# Side-chain swaps in a minibinder against a 3'-5' exonuclease

The target is a 3'-5' exonuclease from Sporomusaceae.

Target sequence: MEFVAIDFETANRDASSACALGLAIVKGGKITAKHHWLIRPPQDYFRADFTDIHGITAAAVRNCPSFKEIWPEVKPFLEGACLVAHNARFDRSVLQASLEHYGLALPAKSFFVCTLELSRHTWKLPKNNLAAVANYLDLPLQHHQAESDALACAGILLRAADYWQCTSIEGLIDKTGLRRIL

Starting minibinder sequence: QLSGEEALERTQDEIEYRIDELIAEEGADSPEVQRITSRYWGFFYVAFKRWNMGEDEDITFDDAAAEIFSDD

A model of the two together, with the target as the first chain:
């Protein structure tokens, strides 16, 4: 079982306005590494309700690298990877918009899978938001911290893989009908 | 019957479809398209992130469409 759980936070209503990125690296069915970046978005504007959600301000990221500047470090984790996120269309859009904004190529042979969709297929919970699933599985969660959210997503996928008795992403997709989001 | 979270996801899908139709009609560079796309992102970022914290979201297509597609 090998994949990369990913979570973004954004500063404003521009999809390319990433201000935090968290990764949880899974190899051999275990979380083997975790990473976090604060990111200076393209514009020096943080919408107040976005900051209310994640606690990140323009001042906090003023001297942080841009997405373009962190990309050489991030890209190797994403190439050829199954990327895992809770409501994956959101993180896919942020990644795509950020790459397009800076004229960067999409990682080769990468795709997303969604732990929200996976949770619906697996446990039949009344609610499948990140907090509800993490609580049901007794996984740690510190809300609106990109690394913590990425770690929770990794845990959800690993617990679903155990439930379905799958040892690979491909097997899990085949058994559950989980969509590949390109 | 859709759950509340499935209703949110379907609402987002329907709004995206409407935006795609507008792009086909007016072009991606249209000021109307740019304004609507920005409103779409602002609306669904907040809705999704609060929902992930466990907050209830009573979001319907009519409510979302009214905020995103309204004339100024």
């Amino acid at each position: 079982m090998e994949f990369v759980a990913i979570d973004f936070e954004t500063a404003n209503r521009d999809a390319s306005s990433a201000c935090a990125l968290g990764l949880a690296i899974v190899k051999g069915g275990k979380i083997t590494a975790k990473h976090h970046w604060l990111i200076r978005p393209p514009q020096d504007y943080f919408r107040a309700d976005f900051t209310d959600i994640h606690g990140i301000t323009a001042a906090a990221v003023r001297n942080c690298p841009s997405f373009k500047e962190i990309w050489p470090e991030v890209k190797p984790f994403l190439e050829g990877a199954c990327l895992v996120a809770h409501n994956a269309r959101f993180d896919r859009s942020v990644l795509q918009a950020s790459l397009e904004h800076y004229g960067l190529a999409l990682p080769a042979k990468s795709f997303f899978v969604c732990t929200l969709e996976l949770s619906r297929h697996t446990w039949k919970l009344p609610k499948n938001n990140l907090a509800a699933v993490a609580n049901y599985l007794d996984l740690p969660l510190q809300h609106h911290q990109a690394e913590s959210d990425a770690l929770a997503c990794a845990g959800i996928l690993l617990r679903a893989a155990d439930y379905w008795q799958c040892t690979s992403i491909e097997g899990l997709i085949d058994k559950t009908g989980l969509r590949r989001i390109l | 019957q859709l759950s509340g979270e499935e209703a949110l996801e379907r609402t987002q899908d329907e709004i995206e479809y409407r935006i795609d139709e507008l792009i086909a009609e007016e072009g991606a560079d249209s000021p109307e398209v740019q304004r609507i796309t920005s409103r779409y992102w602002g609306f669904f970022y907040v809705a999704f992130k609060r929902w992930n914290m466990g907050e209830d979201e009573d979001i319907t297509f009519d409510d979302a469409a009214a905020e995103i597609f309204s004339d100024d």

All structures and binding outcomes here come from computed models of the complex, not from measurements.

## Glu5Arg and Lys49Thr

Binder Glu5, in the N-terminal loop, forms a salt bridge with target Arg120 and hydrogen bonds with target Asn128. Binder Lys49, on helix 2, pairs with the target's Asp7 and Glu9, bonds to its Phe8 backbone and rests against its Ile53. Here is what Glu5Arg and Lys49Thr together do to this binder: they sharply lower its predicted affinity.

The mutant has no reliable modeled pose. Both swaps remove complementary charges, but their effects cannot be separated. The starting design remains the parent sequence, the best so far and the basis for the next mutant.

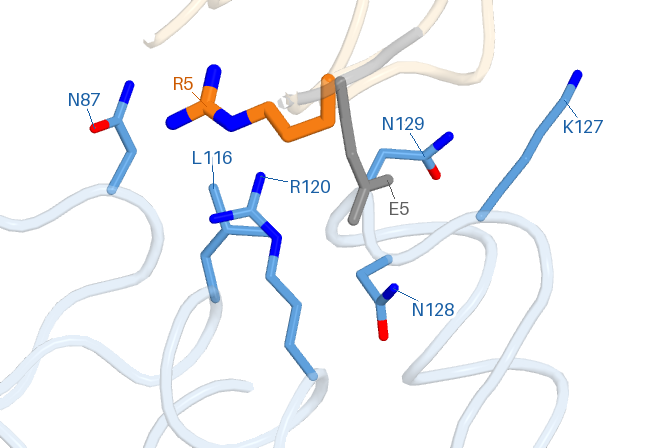
Glu5Arg is laid onto the parent's pose, with the old side chain gray, the new one orange and target residues, including Arg120 and Asn128, blue. Each close-up shows one of several predicted models, with close polar atoms joined by dashes; the description keeps to bonds found in a majority of the models.

## Lys49Thr and Asp56Tyr

The swap at Lys49, partner of target Asp7 and Glu9, now accompanies one at binder Asp56, a loop residue paired with target Lys127. Given Lys49Thr and Asp56Tyr, predicted binding to the target drops.

Thr49 retains only the packing against target Ile53, and Tyr56 finds no lasting partner. Binder Asn52 loses its backbone bond to target Ala131, although binder Trp51 gains one to target Asn129. The missing salt bridges are a likely cause, with neither swap singled out. The parent sequence stays.

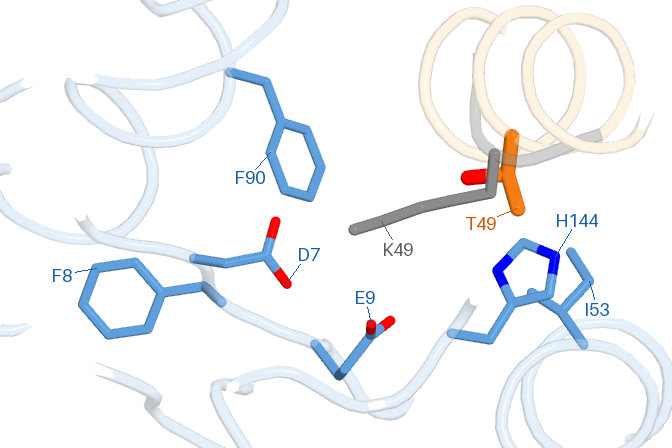
Lys49Thr is shown with target Asp7, Phe8, Glu9 and Ile53.

## Val46Asn

Binder Val46, on helix 2, lies against target Phe50 and Ile53. The predicted effect of Val46Asn on binding, judged against the parent sequence, is about neutral.

Asn46 still touches target Phe50 but leaves Ile53. Binder Trp41 trades target Thr10, Arg13 and Val94 for Ser93, while binder Arg39 meets target Arg13. A compact polar residue seems tolerable here, but the swap is not carried forward.

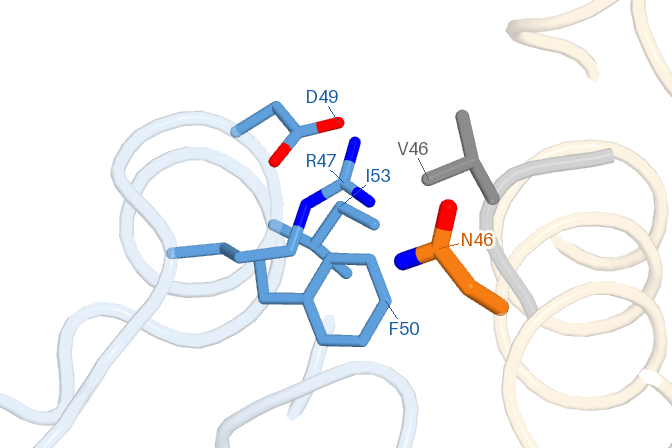
Val46Asn is shown with target Asp49, Phe50 and Ile53.

## Glu5Lys

This swap reverses the charge of binder Glu5, the partner of target Arg120 and Asn128. In silico, Glu5Lys should greatly lower affinity for the target.

No dependable pose emerges. One inference is that this particular parent sequence relies on the glutamate's contacts and does not make up for their loss. The mutant is set aside.

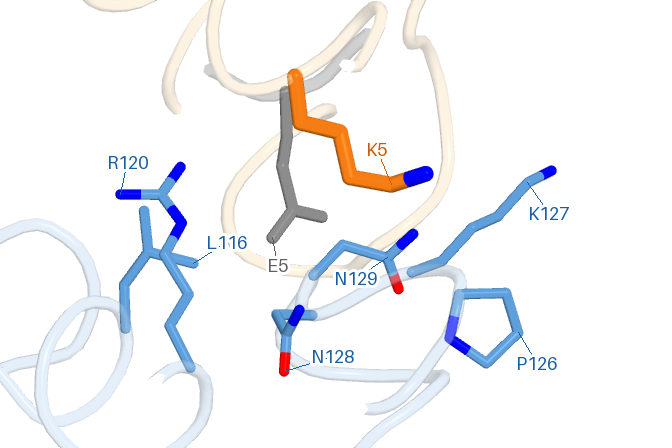
Glu5Lys is laid onto the parent's pose near target Arg120, Lys127 and Asn128.

## Tyr45Gln and Trp51Ile

On binder helix 2, Tyr45 hydrogen bonds to target Glu9 and contacts target Phe50 and Ile53, while Trp51 lies against target Leu116, Asn128 and Asn129. The mutant carrying Tyr45Gln and Trp51Ile is compared with the parent sequence, and its predicted binding is judged much worse.

The binder cannot be placed with confidence. Replacing both aromatic rings with smaller side chains plausibly removes too much packing surface, though either loss could dominate. Neither swap is kept.

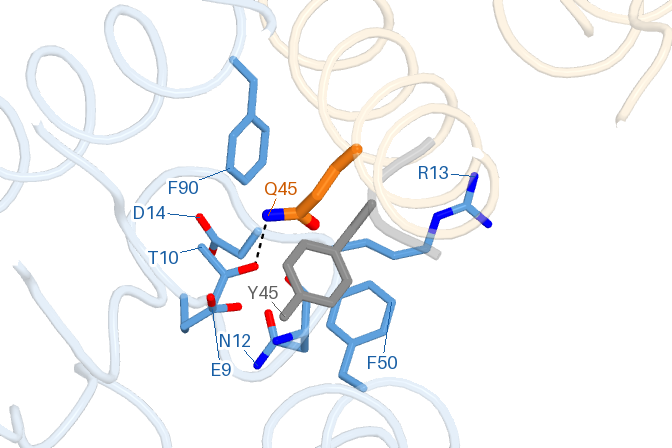
Tyr45Gln is shown with target Glu9, Phe50 and Phe90.

## Trp41Phe and Phe48Tyr

Binder Trp41 sits among target Thr10, Arg13, Ala15, Phe90 and Val94. Further along helix 2, binder Phe48 touches target Asn87 and Phe90. When Trp41Phe and Phe48Tyr are modeled, the complex is strongly stabilized.

Phe41 keeps the tryptophan's partners and adds target Asp14. Tyr48 contacts target Asn87 but no longer Phe90, and binder Trp51 gains a backbone hydrogen bond to target Asn129. The smaller ring may fit better at position 41, and tyrosine may suit the polar neighbor at 48, but the credit belongs to the pair. This mutant becomes the parent sequence.

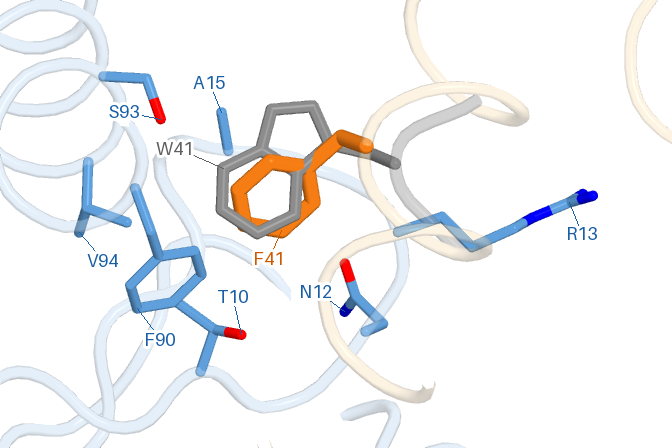
Trp41Phe is shown with target Thr10, Arg13, Ala15, Phe90 and Val94.

## Glu5Tyr and Asn52Ser

Binder Glu5 still engages target Arg120 and Asn128. Binder Asn52, on helix 2, nestles against target Leu130 and hydrogen bonds to the target backbone at Leu130 and Ala131. Here is what Glu5Tyr and Asn52Ser do together: they lower predicted affinity by a wide margin.

The model gives no trustworthy pose. Serine may be too short to reach the Leu130 backbone, but the simultaneous change at position 5 leaves the cause open. The parent sequence is retained.

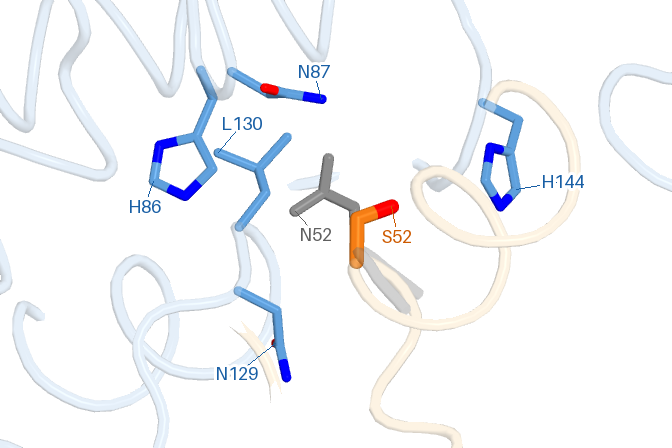
Asn52Ser is shown with target His86, Asn129 and Leu130.

## Glu5Lys with Phe41 and Tyr48 in place

Lysine again replaces the binder glutamate that holds target Arg120 and Asn128, this time in the updated parent sequence. Given Glu5Lys, predicted binding to the target rises.

Lys5 only grazes target Arg120. Neighboring binder Glu6 takes over the hydrogen bonds to target Asn128, and binder Glu9 gains packing against target Leu116, while binder Lys49 loses contact with target Phe90. The benefit therefore seems to come from rearranged neighbors more than from the lysine itself. The same swap is very costly in the starting design, so an outcome need not transfer between backgrounds. Glu5Lys joins the parent sequence.

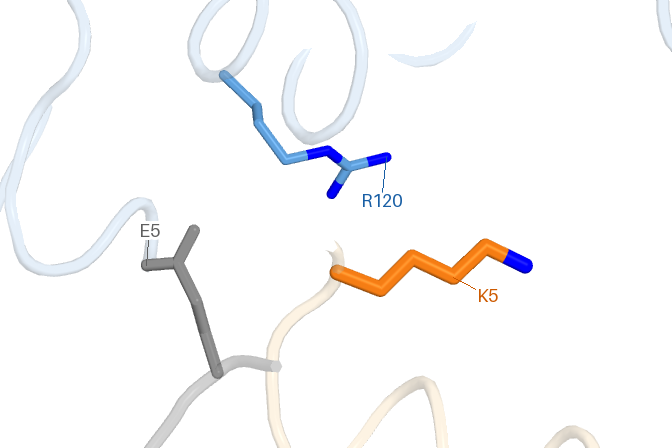
Glu5Lys is shown near target Arg120, with the old binder laid onto the new pose.

## Gln12His and Met53Arg

Binder Gln12, on helix 1, lies against target Arg89 and hydrogen bonds to it. Binder Met53, on helix 2, contacts target His143 and His144. The predicted effect of Gln12His with Met53Arg, relative to the parent sequence, is a large reduction in binding.

His12 merely brushes target Asn87, Arg53 keeps only target His143, and binder Glu6 loses a hydrogen bond to target Asn128. Both swapped sites give up contacts, so this mutant alone cannot assign the cost. It is not kept.

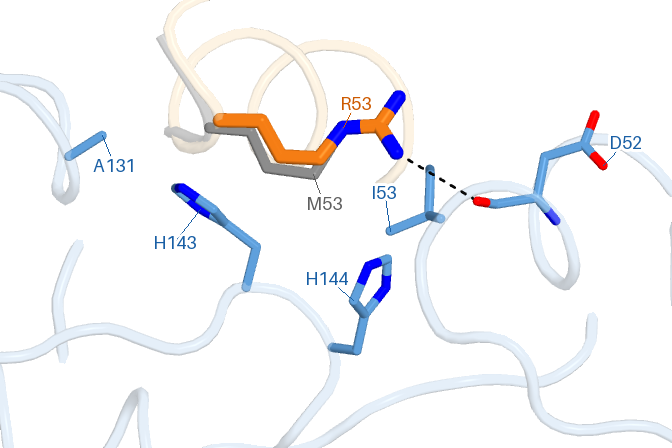
Met53Arg is shown with target His143 and His144.

## Val46Phe

An aromatic ring replaces binder Val46 beside target Phe50 and Ile53. In silico, Val46Phe should lower affinity substantially.

Phe46 keeps both partners and adds target Asp49, but the binder shifts. Binder Ser38 and Tyr40 gain hydrogen bonds to target Ala15 and Arg89, respectively. Meanwhile binder Glu6 releases target Asn128, binder Glu9 leaves target Leu116, and binder Lys5 approaches the like charge of target Arg120. Since asparagine is tolerated in the starting design, bulk is the likely problem. Val46 stays.

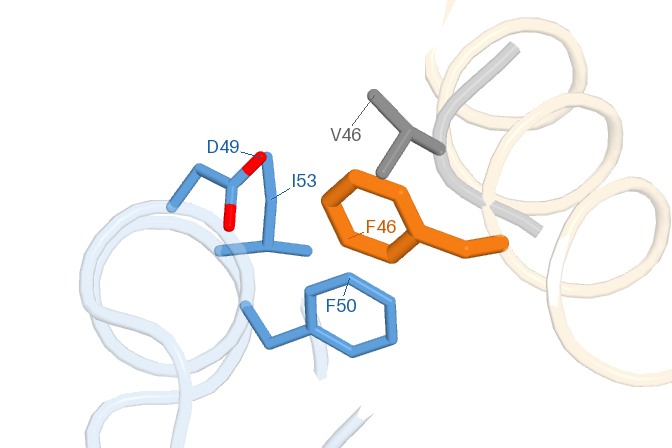
Val46Phe is shown with target Asp49, Phe50 and Ile53.

## Gln12His

Binder Gln12, hydrogen bonded to target Arg89, is now swapped alone. Assessed against the parent sequence, the Gln12His mutant is predicted to bind far less well.

No convincing pose is found. The rigid histidine ring probably cannot reproduce the flexible amide's bond to the arginine. This swap could by itself account for the earlier loss alongside Met53Arg, and Gln12 is retained.

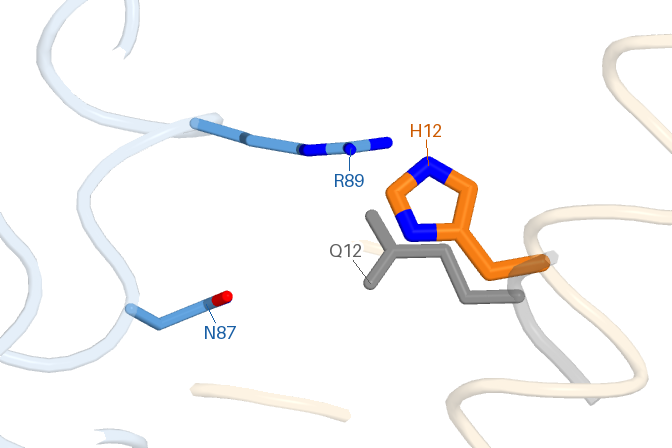
Gln12His is shown with target Asn87 and Arg89.

## Phe44Met

Binder Phe44, on helix 2, has no persistent contact with the target. When Phe44Met is modeled, the complex is strongly destabilized.

Met44 has no such contact either. Elsewhere, binder Glu6 loses its bonds to target Asn128, binder Gln12 switches its hydrogen bond from target Arg89 to Asn87, and binder Glu9 gains packing against target Arg120. Direct contacts at position 44 do not explain the result, but the ring may brace the binder's helices. Phe44 stays.

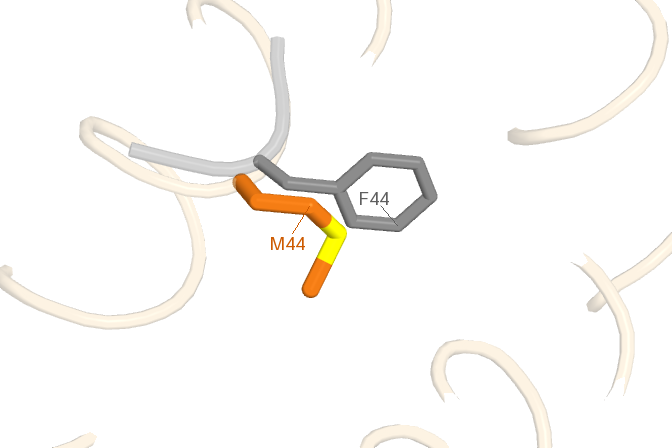
Phe44Met is shown with no target residue close enough to draw.

## Glu16Asn and Arg50His

Binder Glu16, on helix 1, forms a salt bridge with target Arg89, while binder Arg50, on helix 2, only skims target Asp49. Here is what Glu16Asn and Arg50His do to the binder: they cut its predicted affinity steeply.

The pose is too uncertain to interpret. Losing the salt bridge is a plausible cause, although Arg50His may contribute. The parent sequence is unchanged.

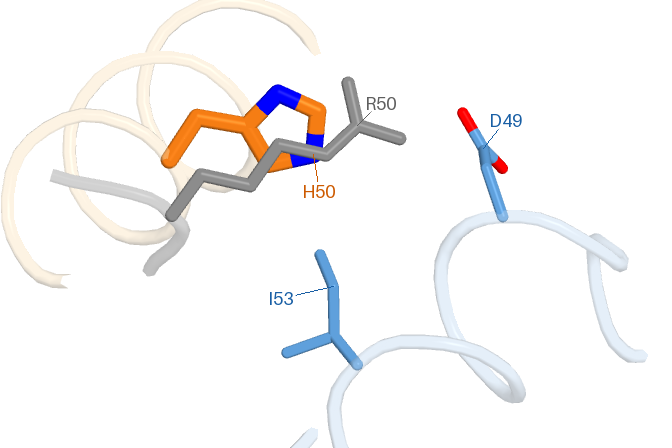
Arg50His is shown with target Asp49 and Ile53.

## Tyr40Ser

Binder Tyr40, on helix 2, makes glancing contact with target Arg89. Given Tyr40Ser, predicted binding drops.

Ser40 has no stable target partner, and binder Glu9 loses its packing against target Leu116. These small changes explain little, though the ring may help position its neighbors. The swap is discarded.

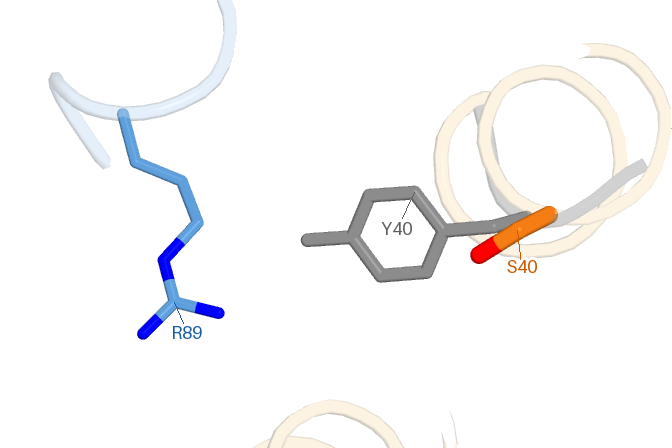
Tyr40Ser is shown with target Arg89.

## Ser38Asp and Tyr48Asp

On binder helix 2, Ser38 lightly touches target Arg13 and Tyr48 rests against target Asn87. The computed effect of Ser38Asp with Tyr48Asp, judged against the parent sequence, is a large reduction in binding.

The mutant settles into no reliable pose. Aspartate at 48 removes an aromatic surface and may bury a charge, and aspartate generally favors helices poorly, so either swap could matter. Neither is kept.

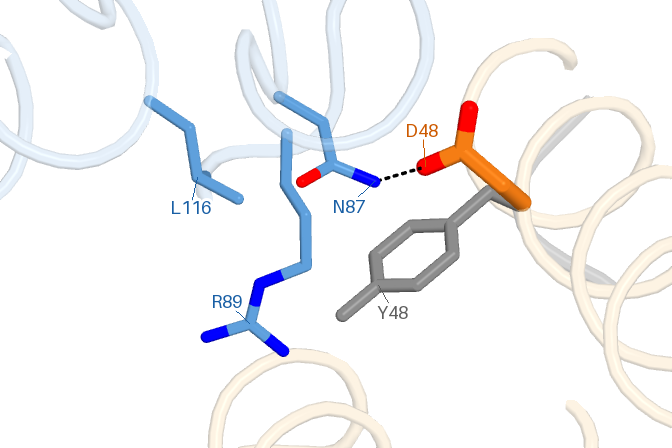
Tyr48Asp is shown with target Asn87, Arg89 and Leu116.

## Met53Arg

Binder Met53, which lies against target His143 and His144, is now swapped alone. In silico, Met53Arg should leave affinity about where it is.

Arg53 contacts both histidines, suggesting that its long side chain can stand in for methionine. This also points to Gln12His as the main cost in the earlier pairing. With no clear gain, the parent sequence keeps Met53.

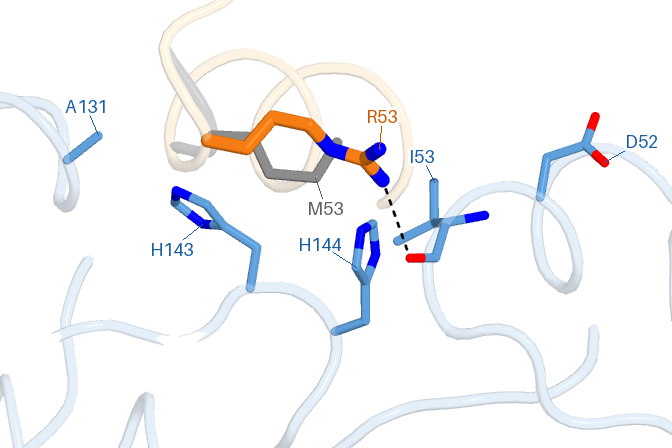
Met53Arg alone is shown with target Ala131, His143 and His144.

## The resulting design and the target's preferences

The best design carries Glu5Lys, Trp41Phe and Phe48Tyr. It is predicted to bind far better than the starting design, with a confidently modeled interface.

Final sequence: QLSGKEALERTQDEIEYRIDELIAEEGADSPEVQRITSRYFGFFYVAYKRWNMGEDEDITFDDAAAEIFSDD

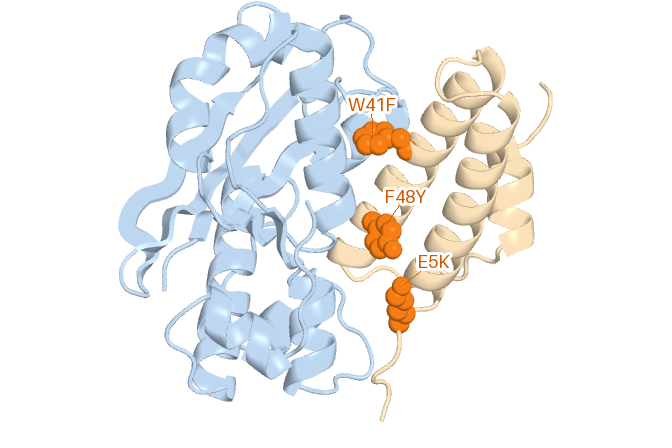
The whole final complex shows the target in pale blue and the binder in pale orange, with the changed side chains Lys5, Phe41 and Tyr48 as orange spheres.

The predictions favor an aromatic face on binder helix 2. Phe41 sits against target Phe90 and Val94, Tyr45 against target Phe50 and Ile53, Tyr48 against target Asn87, and Trp51 against target Leu116, Asn128 and Asn129. The evidence for these rings comes from paired swaps. Binder position 46 suits a compact side chain, while 53 accepts a long one, either methionine or arginine.

Around this face, the favored models match polar partners. Binder Lys49 meets target Asp7 and Glu9, binder Asn52 bonds to the target backbone, and binder Asp56 pairs with target Lys127. Target Arg89 is held by binder Gln12, Asp13 and Glu16, while binder Glu6 and Glu9 engage target Asn128 and Arg120, respectively. Lysine at binder position 5 is favored only in the background containing Phe41 and Tyr48.

The predictions disfavor histidine at binder position 12, a bulky ring at 46, and paired swaps that strip away salt bridges or aromatic packing. They also favor keeping binder Tyr40 and Phe44, even though these rings make little or no contact with the target.